User: The target is the DUF11 domain-containing protein from Hexamita inflata, possibly one domain of it: MMKTSKRADEGTELDLSGRNLVNLQQQFGKLVFTFRLSISDNPLLSLDGIQVLTNLTHLNVSRTLISDFAPIQLLIQMKSITAQNCQISDLQHLQNLSNLTHLYLDSNRITDSQQLLFVKNLKRLELFWIMNNPICCETNFEAVLKENCSQVKNLNKKVVKVEAKNDNIRVSKK
The starting binder is a minibinder of 68 residues: MISNVQIAILRYRDKNGKRRRRFLALYDEDGEVKLEPLDLSDLGLPDDDSKVTSAEVLKAFRKKEGLD

This is the structural model for those sequences.
């Protein structure tokens, strides 16, 4: 029976958390139907090998040693990325994940506010957390964040009022 | 040579909406990390994931592969 419901497929989850994994290369060939993957709590340096999971919608890589998202840049069905307490400094490979709704990047190494340009056009983004990153210490960080992420309802755990979509360019109150 | 065998779990919902588990072997073979879905009946275990623990699956897999 090939009765599909969006929620039935979305529930398929692979849990590889806490397994002392250093790399993933060539592991997922028989598991291409994985929609939700947790590989948190591993000394993982790279997501290389994850590219074959083209159905992936939810990824948790928290408490790993990854520094960027290059291997997931073509996983366009991605809806949620949880990557807290990693070594992330570069967001460029997120810019084409247009289905992304939830992005958790607390406790990383994001320094340059120009990195927010890679998140600016993610029009479906509902939640974006980026606390405890070097970027948070920049002058006017809160205003720059709101300006570049005005589409986001939940920004750093603060619910932002969305008054009229598409025509609100929010200049944060100084 | 197979080494560093661990068991990973794939969780899914069957056609009736019941939560199920599929066990996978995670191991090193010839310098590469491998991830292989397992068939419980091939391991001599009950074909009911609710009656089987990861520890039992690990033991059965190691026995089948001649690692113990």
């Amino acid at each position: 029976m090939m009765k599909t419901s969006k929620r039935a497929d979305e529930g398929t989850e692979l849990d590889l958390s806490g397994r002392n994994l250093v790399n993933l290369q060539q592991q997922f060939g028989k598991l291409v139907f994985t929609f939700r993957l947790s590989i948190s709590d591993n000394p993982l340096l790279s997501l290389d090998g994850i590219q074959v999971l083209t159905n992936l919608t939810h990824l948790n890589v928290s408490r790993t040693l990854i520094s960027d998202f290059a291997p997931i840049q073509l996983l366009i069905q991605m809806k949620s990325i949880t990557a807290q307490n990693c070594q992330i400094s570069d967001l460029q490979h997120l810019q084409n994940l247009s289905n992304l709704t939830h992005l958790y990047l607390d406790s990383n190494r994001i320094t340059d506010s120009q990195q927010l340009l890679f998140v600016k056009n993610l029009k479906r983004l509902e939640l974006f957390w980026i606390m405890n990153n070097p970027i948070c210490c920049e002058t006017n960080f809160e205003a720059v964040l709101k300006e570049n992420c005005s589409q986001v309802k939940n920004l750093n755990k603060k619910v932002v009022k969305v008054e009229a979509k598409n025509d609100n360019i929010r200049v944060s109150k100084k | 040579m197979i080494s560093n065998v661990q068991i990973a779990i794939l969780r899914y919902r069957d056609k009736n909406g019941k939560r199920r588990r599929r066990f996978l072997a995670l191991y090193d073979e010839d310098g590469e990390v491998k991830l292989e879905p397992l068939d419980l009946s091939d391991l001599g275990l009950p074909d009911d994931d609710s009656k089987v623990t990861s520890a039992e699956v690990l033991k059965a897999f190691r026995k089948k592969e001649g690692l113990d």
Where does the binder sit, and what holds it there?

Expert: It covers a patch near the target's N-terminus, running from about Lys3 to Thr34. Three binder strands do the work. On the first, the side chain of the binder's Gln6 hydrogen-bonds to the backbone of the target's Arg19, while Ile7, Ile9 and Arg11 make backbone hydrogen bonds to the target's Arg19, Asp15 and Glu13. The binder's Leu10 lies against the target's Thr12 and Leu14, and Tyr12 also touches Thr12. On the second strand, Leu24 meets the target's Leu31, and Leu26 meets Arg19 and Leu21. On the third, Leu35 reaches the target's Leu16, Phe28 and Leu31, and Pro37 covers Lys30. All of these structures, and every change in binding discussed here, are computed by a structure prediction model that scores each variant's interface; none is a laboratory measurement.

User: Start with Y12F, which takes the hydroxyl off the binder's Tyr12. What happens?

Expert: Computed binding stays about level, so the starting design remains the incumbent. Tyr12 rests on the target's Thr12, and Phe12 does the same. The aromatic ring is probably what matters in this contact, with the hydroxyl adding little.

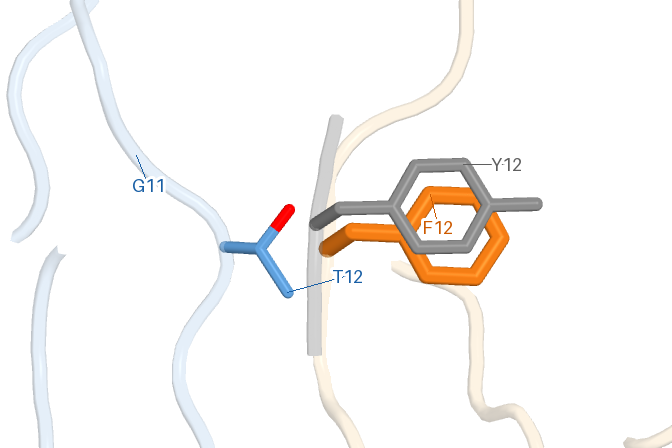
Close-up of Y12F, with the old side chain in gray, the new one in orange and the target's Gly11 and Thr12 in blue. The close-ups each come from a single predicted structure, whose polar contacts are dashed; the text follows the consensus of the predictions, so the two can differ.

User: On the third strand, Val33 sits near the target's Asn23, Gln25 and Gln27 without much contact. What does V33Q do?

Expert: Predicted affinity is higher, and V33Q becomes the incumbent. The side chain of Gln33 hydrogen-bonds to the backbone of the target's Asn20 and Val22 and lies against Leu21, while the binder's own backbone at 33 bonds to Gln27. One backbone pairing, between the binder's Ile9 and the target's Asp15, is lost. The likely reason for the gain is that a polar side chain can bond with exposed target backbone where valine cannot.

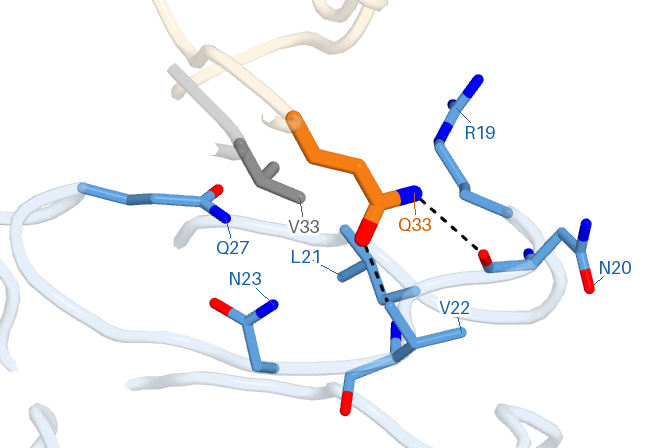
Close-up of V33Q, with the target's Arg19, Asn20, Leu21, Val22, Asn23 and Gln27.

User: Now the second strand. Leu26 touches the target's Arg19 and Leu21. How does L26Y fare?

Expert: Computed binding goes down by a large margin, and the incumbent stands. The model no longer places the binder with confidence, so there are no new contacts to read. One plausible reason is that tyrosine is too bulky, or too polar, for a spot that leucine fills.

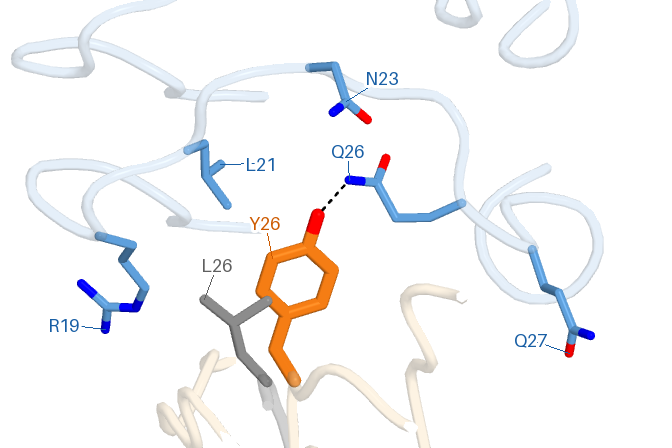
Close-up of L26Y, with the target's Arg19, Leu21, Asn23, Gln26 and Gln27.

User: Consider three edits at once: I7Y, Q33N and L35Q. Ile7 supplies a backbone hydrogen bond to the target's Arg19, Gln33 holds the bonds just described, and Leu35 lies on the target's Leu16, Gln27 and Leu31.

Expert: The predicted affinity is far lower, and the incumbent is unchanged. Again the model settles on no reliable placement. The set swaps a greasy Leu35 for a polar residue and shortens the side chain at 33, and either could hurt, but the three edits came together and the blame can't be divided.

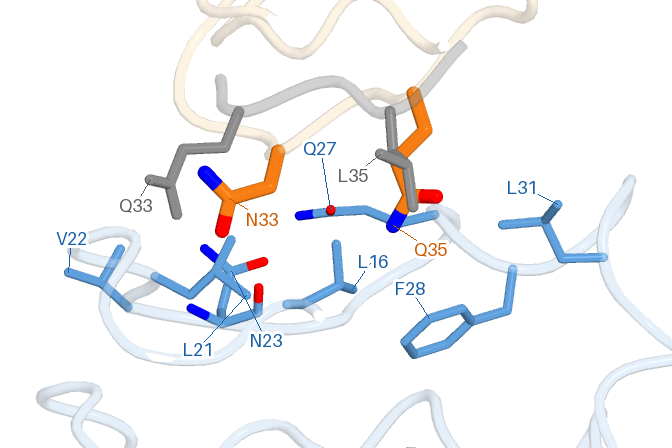
Close-up of Q33N and L35Q, the variant laid onto the earlier design's pose, with the target's Leu16, Leu21, Val22, Asn23, Gln27, Phe28 and Leu31.

User: Position 33 on its own, then: Q33I puts a greasy, branched side chain where the glutamine is.

Expert: Computed binding goes down, plainly though not drastically, so Gln33 stays. Ile33 still touches the target's Leu21, but the hydrogen bonds to Asn20, Val22 and Gln27 are gone. The binder's Tyr12 picks up a contact with the target's Met2. Losing the polar group is the probable cost.

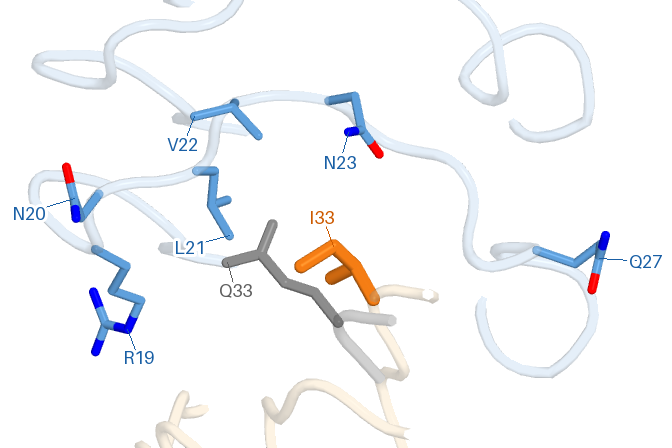
Close-up of Q33I, with the target's Arg19, Asn20, Leu21, Val22, Asn23 and Gln27.

User: Back on the first strand, Leu10 lies against the target's Thr12 and Leu14. What if it carries a charge, as in L10K?

Expert: This variant has a much lower predicted affinity, and the incumbent holds. Lys10 keeps Thr12 but loses Leu14. A charged side chain is probably a poor partner for a greasy leucine.

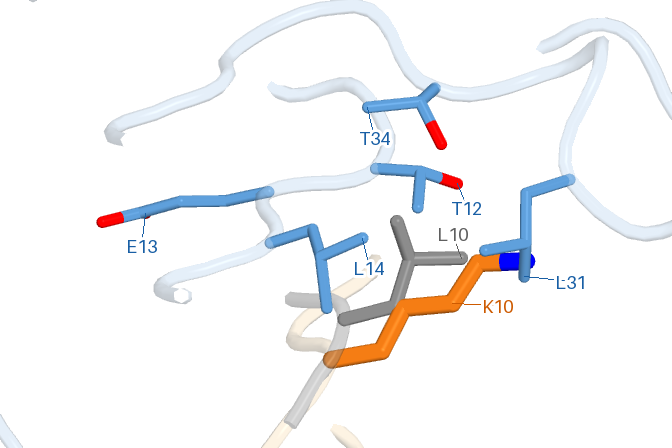
Close-up of L10K, with the target's Thr12, Glu13, Leu14, Leu31 and Thr34.

User: And L10H, which is polar but has a ring?

Expert: Down again, and steeply, in computed binding; Leu10 is kept. Yet His10 makes more contacts than leucine did: it touches the target's Thr12, Glu13, Leu14 and Leu31 and hydrogen-bonds to Thr34. The contact list therefore doesn't explain the drop. What histidine shares with lysine is polarity, which may be what this position tolerates badly.

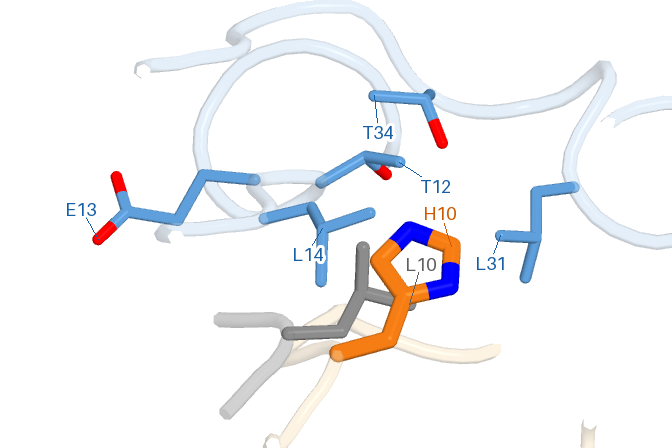
Close-up of L10H, with the target's Thr12, Glu13, Leu14, Leu31 and Thr34.

User: Position 33 could also take an aromatic residue with a hydroxyl. What does Q33Y do?

Expert: Predicted affinity falls far below the incumbent's, so Gln33 remains. The model finds no dependable placement for this variant, and the glutamine's bonds to the target's Asn20 and Val22 can't be counted on. Tyrosine is polar at its tip, so size may be the trouble here.

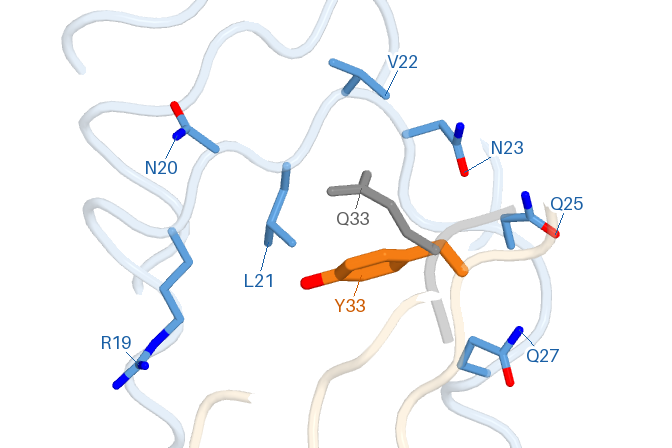
Close-up of Q33Y, with the target's Arg19, Asn20, Leu21, Val22, Asn23, Gln25 and Gln27.

User: Look away from the interface. S3K, S41E and L58E go in together, at two loop positions and one on the helix, none with a steady contact to the target.

Expert: Computed binding goes up, and all three edits are carried into the new incumbent. None of the new side chains gains a steady target contact either, so the contacts don't explain the gain. Nor can it be assigned to any one of the three.

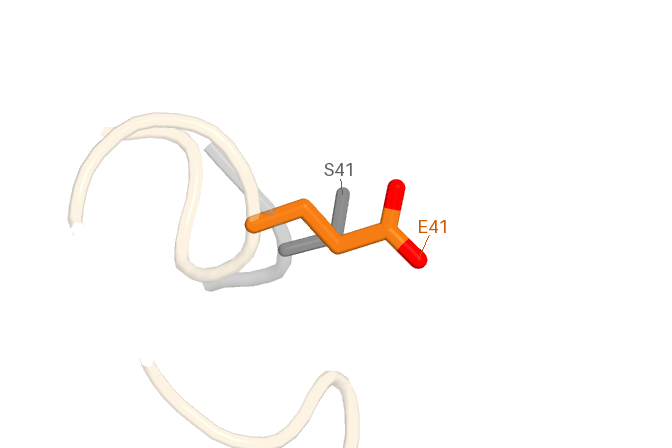
Close-up of S41E, with no target residue close enough to be drawn.

User: Does that changed background alter the verdict on L10K?

Expert: No. The variant is again far weaker by prediction, and the incumbent keeps Leu10. Lys10 touches the target's Thr12 and loses Leu14, as before. Elsewhere, the backbone of the binder's Gln33 gains a hydrogen bond to the target's Gln27, while Leu35 loses its contact with that residue. The same inference applies: charge suits this spot poorly.

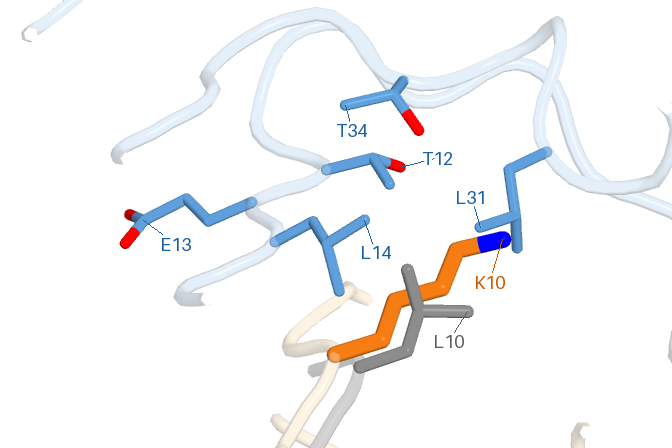
Close-up of L10K on the later incumbent, with the target's Thr12, Glu13, Leu14, Leu31 and Thr34.

User: A55E puts another acidic residue on the helix, also away from the target.

Expert: Predicted affinity is higher, and A55E joins the incumbent. Glu55 makes no steady contact with the target. At the interface, the binder's Lys34 now rests against the target's Gln27, while Leu10 loses its touch on Leu14. Those small shifts don't clearly account for the gain, but as a single edit, A55E does earn the credit.

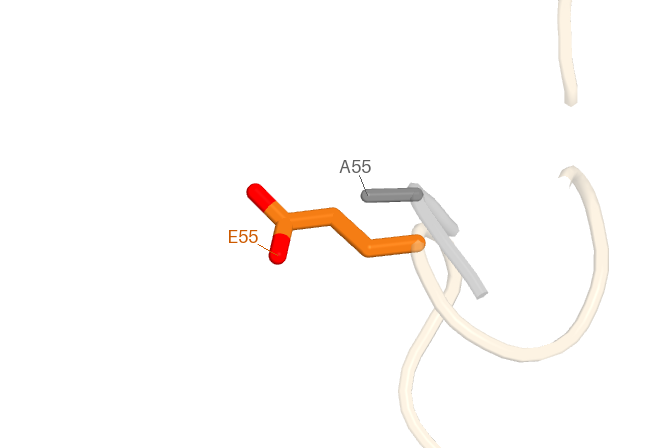
Close-up of A55E, with no target residue close enough to be drawn.

User: Another set of three: A8D, Q33I and K34L. Ala8 lies close to the target's Leu14, Asp15, Leu16 and Arg19 with only slight contact, and Gln33 now also bonds to the backbone of Asn23.

Expert: Computed binding drops sharply, and the incumbent survives intact. The binder's position is no longer predicted with confidence. Q33I alone lowered predicted affinity on an earlier incumbent, so it may contribute, but the shares of A8D and K34L can't be separated.

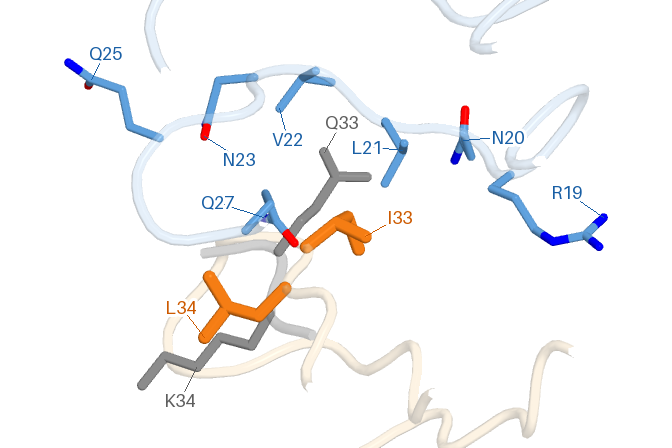
Close-up of Q33I and K34L, with the target's Arg19, Asn20, Leu21, Val22, Asn23, Gln25 and Gln27.

User: Arg13 is near the target's Ala8 and Asp9, with little firm contact. What does R13F do?

Expert: It costs a great deal of predicted affinity, so Arg13 stays. Phe13 lies on the target's Arg7 and Gly11, and the whole pose shifts. The binder's Arg19 gains a salt bridge to the target's Glu13, but Leu26 loses Leu16, Lys34 loses Gln27, and Gln33 loses its bond to Asn23. Removing a positive charge near the target's Asp9 may be part of the cost.

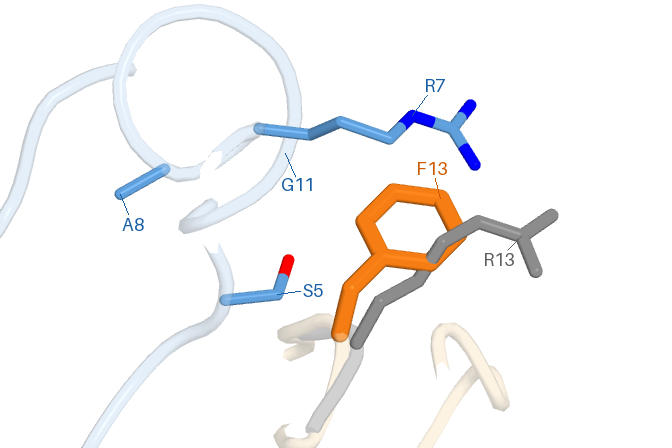
Close-up of R13F, with the target's Ser5, Arg7, Ala8 and Gly11.

User: Would a larger greasy residue fill the space at position 8, as in A8M?

Expert: Computed binding is much lower, and Ala8 is kept. Met8 does gain contact with the target's Leu16 and Arg19. In exchange, the binder's Gln6 loses its contact with Arg19, Ile7 loses its backbone hydrogen bond there, and Leu26 loses Leu16. The longer side chain probably crowds its neighbors.

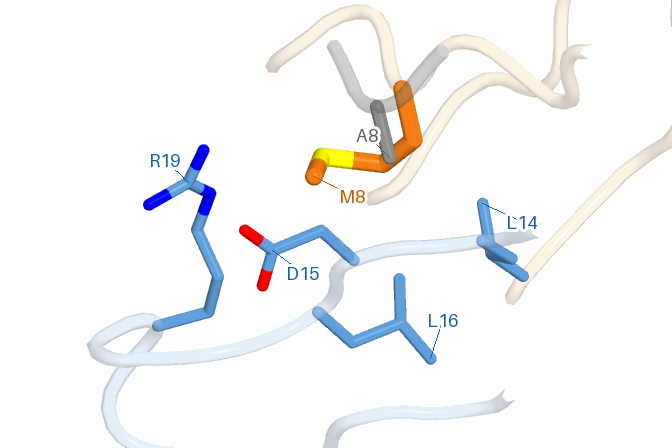
Close-up of A8M, with the target's Leu14, Asp15, Leu16 and Arg19.

User: Q33W brings the largest side chain to position 33.

Expert: Predicted affinity is lower, a plain loss, and the incumbent keeps Gln33. Trp33 touches the target's Leu21 and Leu24 and hydrogen-bonds to Asn23, but the bonds to the backbone of Asn20 and Val22 disappear. The pose shifts, and the binder's Gln6 and Lys34 lose their contacts with Arg19 and Gln27. Bulk seems a poor trade for the glutamine's bonds.

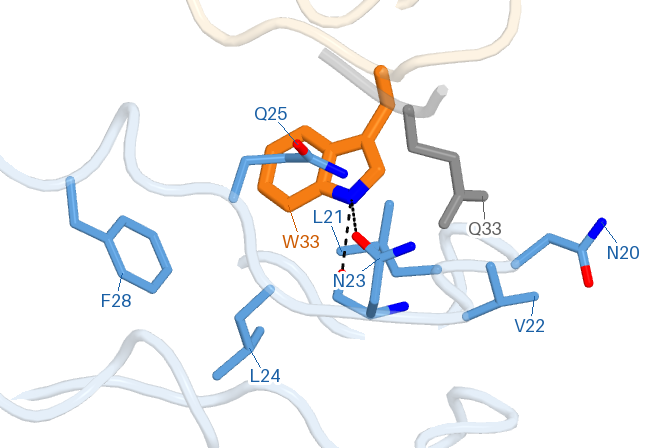
Close-up of Q33W, with the target's Asn20, Leu21, Val22, Asn23, Leu24, Gln25 and Phe28.

User: And L26F, an aromatic ring without a hydroxyl at position 26, where leucine touches the target's Leu16, Arg19 and Leu21?

Expert: Computed binding goes down, clearly but less than with L26Y, and Leu26 stays. Phe26 keeps Arg19 and Leu21 but loses Leu16. Nearby, the binder's Leu10 and Leu24 gain the target's Leu14 and Leu31, while Lys34 and Leu35 lose Gln27. An aromatic ring probably fits this spot less well than leucine.

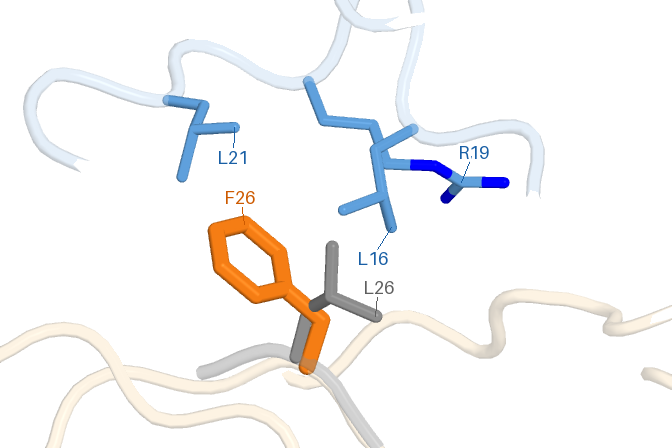
Close-up of L26F, with the target's Leu16, Arg19 and Leu21.

User: Which design stands at the end?

Expert: The incumbent carrying V33Q, S3K, S41E, L58E and A55E is the overall best, with predicted affinity far higher than the starting design's: MIKNVQIAILRYRDKNGKRRRRFLALYDEDGEQKLEPLDLEDLGLPDDDSKVTSEEVEKAFRKKEGLD

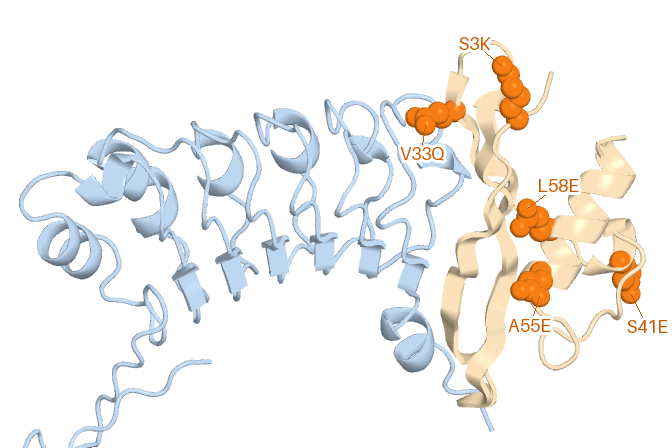
The whole final complex, with the target in pale blue, the binder in pale orange and the side chains that differ from the start as orange spheres.

User: So what does this target want from a binder?

Expert: The predictions favor glutamine at position 33, where its side chain bonds to the backbone of the target's Asn20, Val22 and Asn23. Valine, isoleucine, tyrosine and tryptophan all do worse there; asparagine was tried only alongside other edits. They favor leucine at 10, by the target's Thr12, with lysine and histidine both costly, and leucine at 26, against Leu16, Arg19 and Leu21, rather than an aromatic ring. Position 8 appears to need something small, since methionine disrupts its neighbors. Arg13 is better kept than replaced by phenylalanine, and an aromatic ring at 12 is enough, with or without the hydroxyl.

Some positions are less certain. Gln6, Arg11 and Pro37 make contacts but were never varied, while Ile7, Lys34 and Leu35 changed only within sets that failed as a whole in the predictions, so keeping them is the cautious choice. Away from the interface, glutamate at 55 is favored on its own evidence, and the changes at 3, 41 and 58 only as a group, for reasons the contacts don't show. The main things to avoid are charge at 10, bulk at 8, and giving up the hydrogen bonds at 33 for a larger or greasier side chain. A longer contact list isn't a safe guide either: histidine at 10 gains contacts and still loses predicted affinity.